# Designing a minibinder against erythropoietin

The target is erythropoietin from Passeriformes: MERFILEARDAERGTAGCGPHCDLPEAVAVPDPGVNFNLWRSLDAGSRAQEVARGQAALAAAVLRARELLRDPRVRPSLDRAYGAARSLARLLRGLPAPAPPPASPPAPVRVRTLPRLLGVLSRFLRGKVRLYLADTCPR

The starting binder is: MSLREQLRKAMRQLEAFDNLLDGGGDDDDDEDFEEVASAFSSASSPEAKIEFFASLMDKLISLLKRLFS

All structures and binding effects described here are computed, and none has been measured.

## Helices 1 and 3

Step 1. The starting binder has no reliably modelled pose, so its contacts are unknown. What do R4→N in helix 1 and I50→A, I61→K and K65→R in helix 3 do?

Prediction: The variant is a poorer predicted binder, and the start remains the template. With no convincing pose for either, contacts cannot explain the difference.

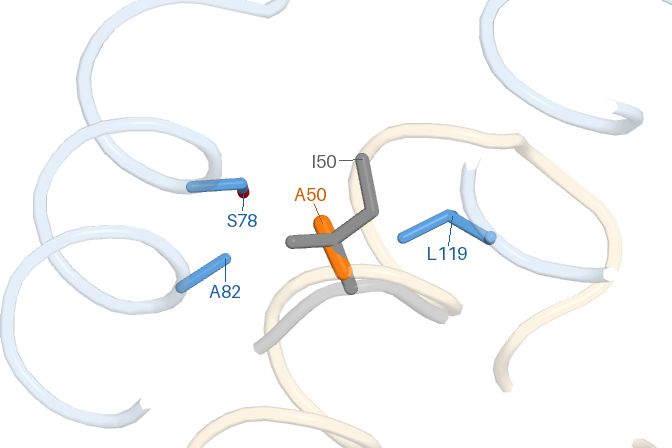
I50→A with target S78, A82 and L119, the old binder overlaid on the new pose (old side chain gray, new orange, target blue). Throughout, dashed lines are the polar contacts of just the one model drawn; only those that persist from model to model count as bonds in the text.

Step 2. Again without known contacts, what about M11→E in helix 1 and K65→L in helix 3?

Prediction: The calculation strongly favors this pair, which becomes the template. A pose emerges: E11 forms a salt bridge with target R81, and L65 rests against target P116, L119 and G120. Charge pairing and nonpolar packing may both help.

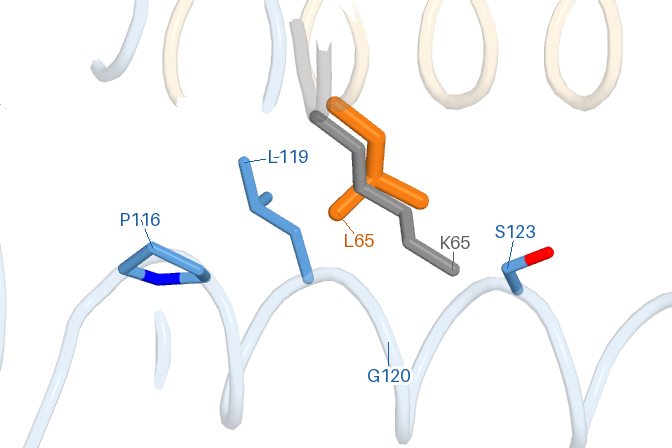
K65→L with target P116, L119, G120 and S123.

## The central patch and its edges

Step 3. In helix 3, E51 touches target L134, A54 grazes V130, and M57 lies against A85, A86, L89, L122 and L126. How do E51→M, A54→V and M57→F fare?

Prediction: This is a better predicted binder and the new template. M51 adds target R131, V54 reaches L89 and L126, and F57 keeps methionine's partners. Binder D58 gains a hydrogen bond to target S123. Together, the nonpolar replacements probably fill this leucine-rich surface better.

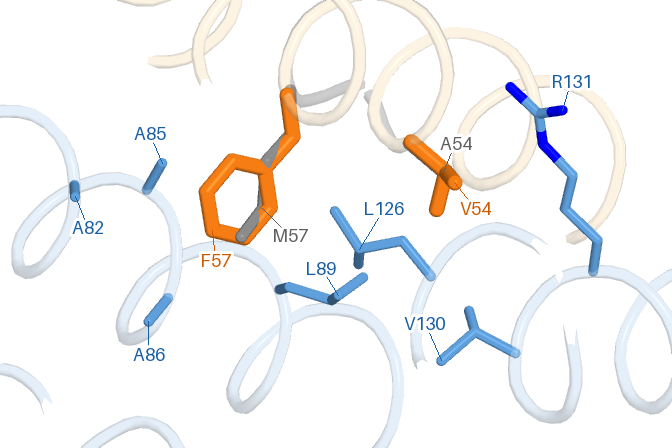
M57→F and A54→V with target residues including A85, L89 and L126.

Step 4. Binder L21 touches target L92, V54 meets L89 and L126, S55 brushes R131, and L60 leans on R81. What follows from L21→D, V54→I, S55→Y and L60→Y?

Prediction: Much weaker binding is expected. I54 adds target V130, and Y60 adds A82 and a hydrogen bond to the S78 backbone, but D21 and Y55 hold no lasting contact. Binder D22 loses its salt bridge to target R91. Aspartate plausibly suits L92 poorly.

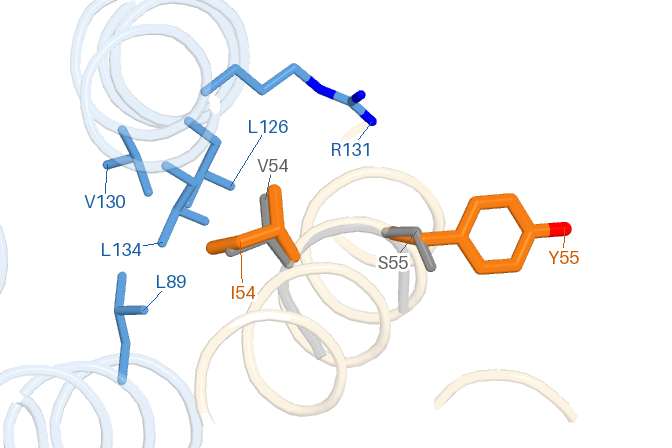
V54→I and S55→Y with target L89, L126, V130, R131 and L134.

Step 5. Binder I50 sits against target L92, L96 and L134, L64 touches S78, and the terminal S69 skims G17 and P116. What of I50→L, L64→Q and S69→V?

Prediction: The set is heavily disfavored by the calculation. L50 adds target L93, Q64 hydrogen-bonds to the S78 backbone, and V69 makes only glancing contact. Binder F17, E47 and M51 lose target L92, L96 and R131 respectively, suggesting disturbed packing nearby.

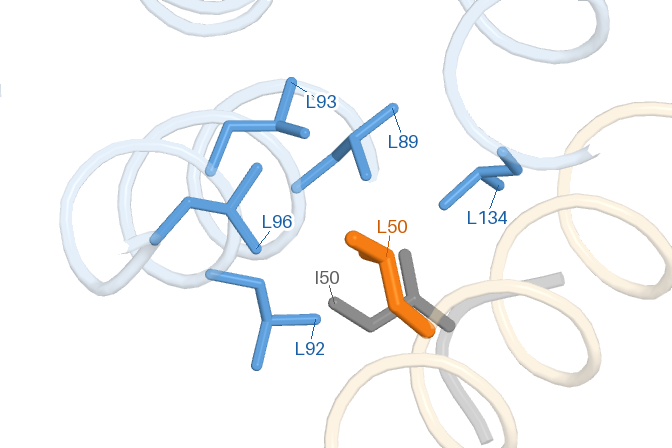
I50→L with target L89, L92, L93, L96 and L134.

Step 6. Binder D18 hydrogen-bonds to target S88, L21 touches L92, E47 meets L96, T137 and C138, and F53 covers A85, S88, L89 and L92. What happens with D18→H, L21→E, E47→F and F53→N?

Prediction: The result is a far poorer predicted binder. H18 only grazes target S88, E21 stays on L92, and F47 adds Y133. N53 hydrogen-bonds to S88 but gives up A85 and L89, so lost nonpolar coverage is one likely cost.

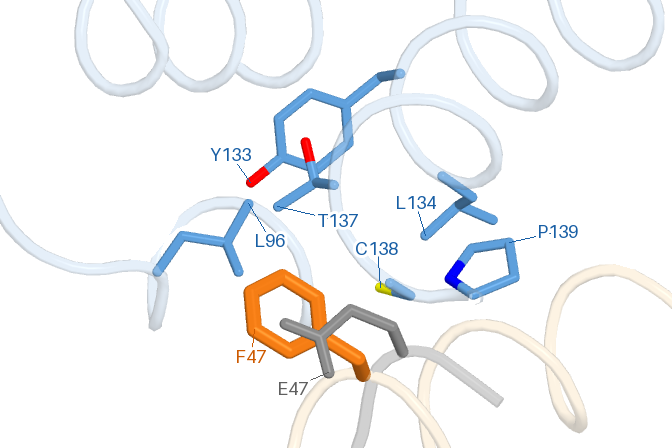
E47→F with target L96, Y133, T137 and C138.

## Along helix 3

Step 7. With binder E47 against target L96, T137 and C138, and L60 against R81, what do E47→Q and L60→Y do?

Prediction: The calculation is essentially indifferent, and the template stays. Q47 hydrogen-bonds to the backbone of target T137, and Y60 to that of S78. These gains may be offset as binder F17 leaves target L92 and the salt bridge from binder D22 breaks.

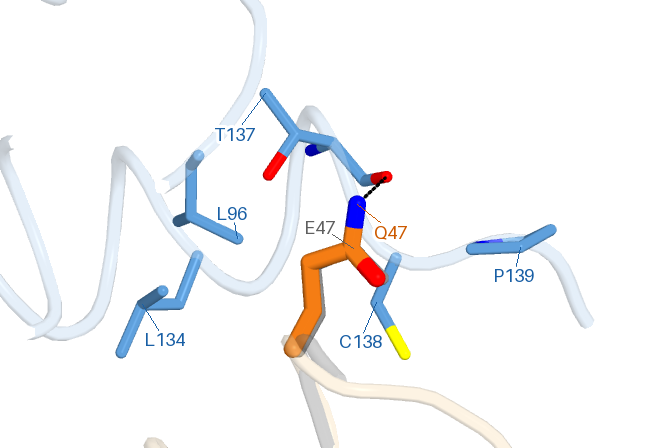
E47→Q with target L96, T137 and C138.

Step 8. Binder F68 nestles among target C18, C22, V75, S78, L115 and L119, while E47 lies by L96, L60 by R81 and L64 by S78. How do E47→L, L60→A, L64→V and F68→R fare?

Prediction: The variant is expected to be a much weaker binder and has no dependable pose. Arginine probably fits the largely nonpolar pocket badly, and shrinking positions 60 and 64 may compound this.

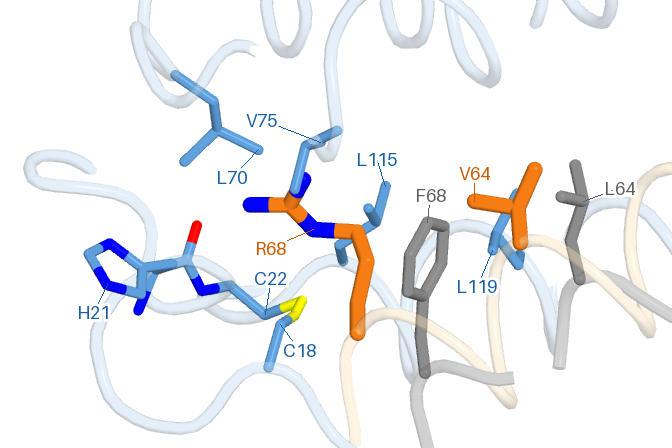
F68→R and L64→V overlaid on the earlier pose, with target residues including C22, V75 and L115.

Step 9. Binder D26 (loop) and F40 (helix 2) have no persistent target contact, E47 meets target L96, T137 and C138, and L65 touches P116, L119 and G120. What about D26→G, F40→V, E47→Q and L65→I?

Prediction: The calculation favors these changes, and all enter the template. Q47 keeps its neighbors and hydrogen-bonds to the target T137 backbone, I65 touches only L119, and G26 and V40 stay off the interface. The amide, unlike a carboxylate, can donate to a backbone carbonyl and may help, but its effect is not isolated.

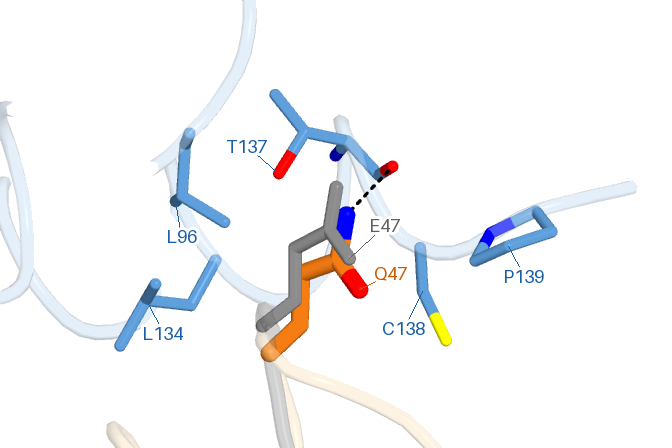
E47→Q with target L96, L134, T137 and C138.

Step 10. Binder E11 now simply rests on target R81, L21 touches L92, and Q47 bonds to T137. What comes of E11→Q, L21→H and Q47→M?

Prediction: This is a poorer predicted binder. Q11 and H21 keep their partners, while M47 adds target Y133 and L134 but loses the hydrogen bond. The backbone bond between binder L67 and target G17 also goes, so lost polar contacts may outweigh added packing.

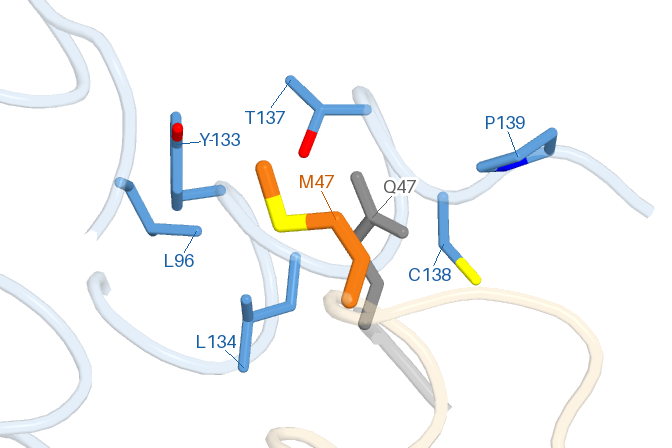
Q47→M with target L96, Y133, L134 and T137.

Step 11. Binder R4 touches target E12, M51 meets R131 and L134, L64 lies on S78, and S69 skims G17 and P116. What do R4→H, M51→Q, L64→F and S69→L bring?

Prediction: They are strongly disfavored by the calculation. H4 leaves the target and Q51 keeps only L134. F64 and L69 spread onto target L115 and its neighbors, perhaps crowding binder F68, which loses target C18. Binder Q47 and L67 lose their hydrogen bonds.

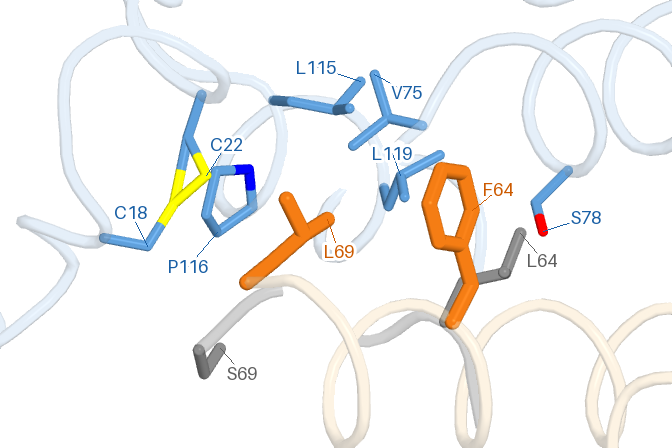
L64→F and S69→L with target residues including C22, V75 and L115.

## The flank near target R81

Step 12. Binder S42, in helix 2, has no regular target contact, and L60 leans on target R81. What about S42→A with L60→Y?

Prediction: Binding is expected to be far weaker. Y60 adds target A82, but the pose moves, and binder F17, D22 and M51 lose target L92, R91 and R131 respectively. The bulkier ring may be responsible, though S42→A could contribute.

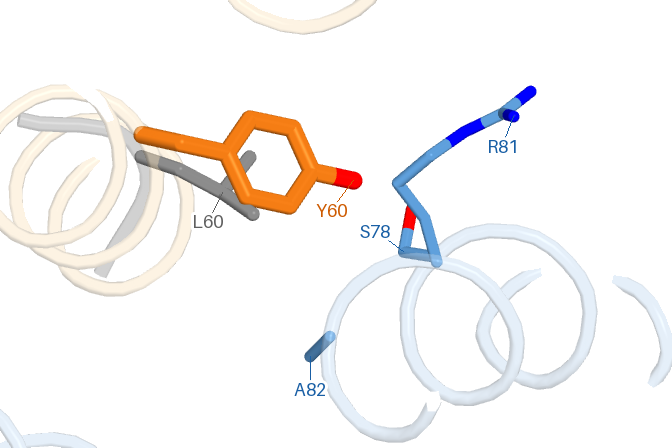
L60→Y with target S78, R81 and A82.

Step 13. Binder N19 (helix 1) and D29 (loop) also lack stable target contacts. How do N19→R and D29→E fare alongside L60→Y, next to target R81?

Prediction: The calculation disfavors this combination. R19 and E29 stay off the interface, while Y60 reaches target A82 and bonds to the S78 backbone. The pose moves and binder L67 loses its bond to target G17. Tyrosine seems to trade local gains for losses elsewhere, even in the neutral step 7.

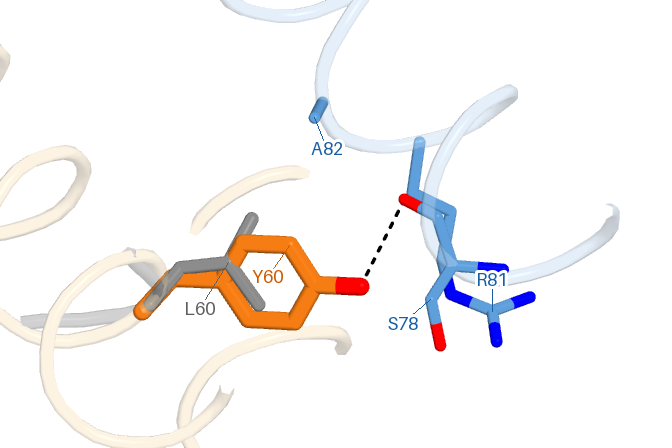
L60→Y beside target S78, R81 and A82.

## Polar contacts and aromatic side chains

Step 14. Binder D22 forms a salt bridge with target R91, D58 pairs with R127 and R131 and hydrogen-bonds to S123, and L60 touches R81. What follows from D22→Y, D58→M and L60→Q?

Prediction: A much poorer predicted binder results, with no trustworthy pose. Removing two carboxylates from an arginine-rich face is a likely cause.

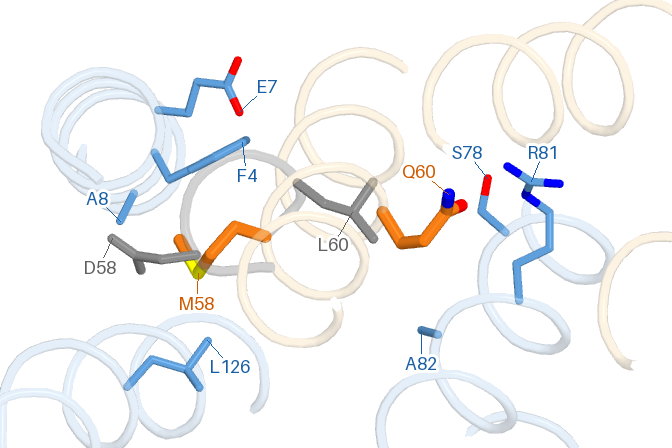
D58→M and L60→Q with target residues including S78, R81 and L126.

Step 15. Binder D18 bonds to target S88, I50 touches L92, L96 and L134, L67 bonds to G17, and F68 fills the pocket by C18 and L119. What of D18→F, I50→K, L67→W and F68→Y?

Prediction: The calculation disfavors them by a wide margin. F18 touches target S88 without bonding, K50 bonds to the L92 backbone but loses L96, and W67's backbone bonds to R9 instead. Y68 bonds to target S78 and the R74 backbone but leaves C18 and L119. The new hydrogen bonds apparently fail to repay the lost contacts.

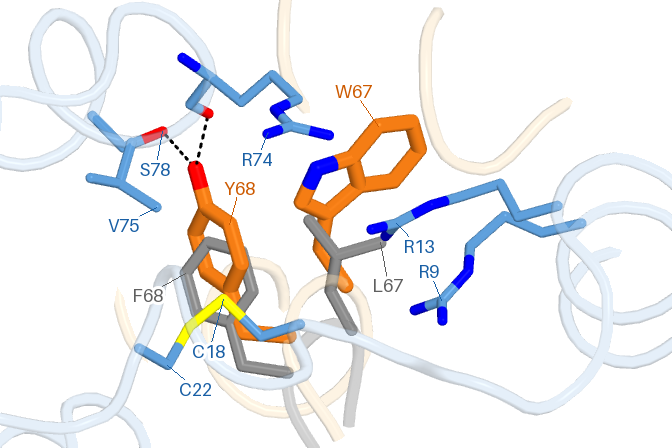
F68→Y and L67→W with target residues including R9, R74 and S78.

Step 16. Binder D18 and Q47 hydrogen-bond to target S88 and T137 respectively, and F53 spans A85, S88, L89 and L92. How do D18→H, Q47→M and F53→L fare?

Prediction: This variant is expected to be a far weaker binder. H18 keeps its bond, but M47 loses both its bond and target L96, and L53 loses A85. Binder V54 and F57 lose target L126 and L122 respectively, suggesting a less snug center.

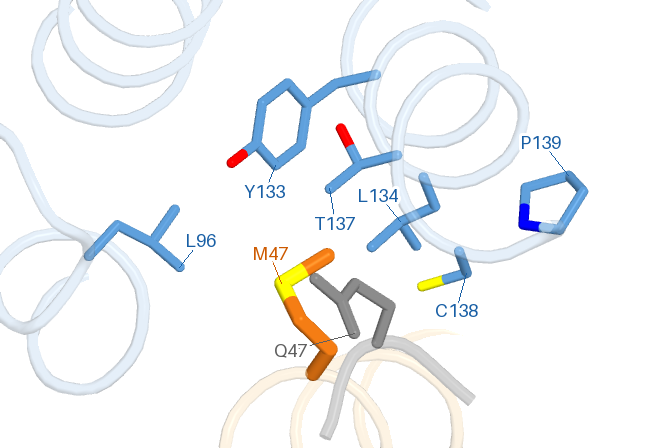
Q47→M with target L96, Y133, T137 and C138.

## What the target wants

The step 9 template is the best overall, a far better predicted binder than the start: MSLREQLRKAERQLEAFDNLLDGGGGDDDDEDFEEVASAVSSASSPQAKIMFFVSLFDKLISLLIRLFS

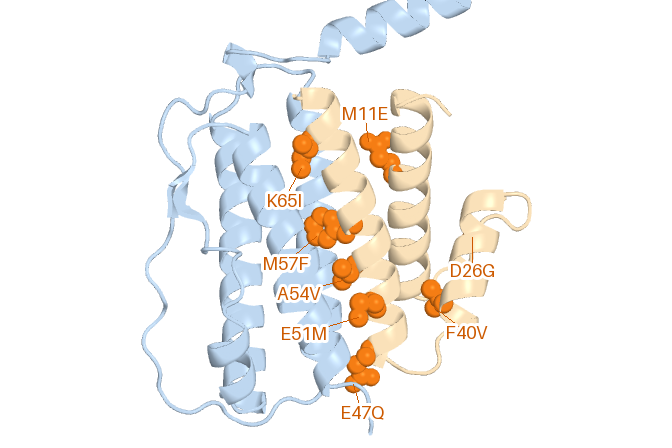
The final complex, with the target pale blue, the binder pale orange and side chains differing from the start as orange spheres.

The predictions favor a nonpolar stripe along binder helix 3. I50, M51, F53, V54 and F57 cover the target patch around L89, L92, L126 and L134, while I61 and I65 meet target L119 and F68 fills the neighboring pocket. From helix 1, F17 and L21 rest on target L92.

Around this core, they favor binder acids facing target arginines: E11 by R81, D22 by R91, and D58 by R127 and R131. Binder D18, Q47, S62 and the L67 backbone supply hydrogen bonds to target S88, T137, R127 and G17 respectively.

The calculation tends to disfavor sets that put polar groups at binder positions 21, 50 or 68, shrink F53, remove those acids, or place aromatic rings at 60 or 64. Because the changes came in groups, these single-position preferences remain inferences.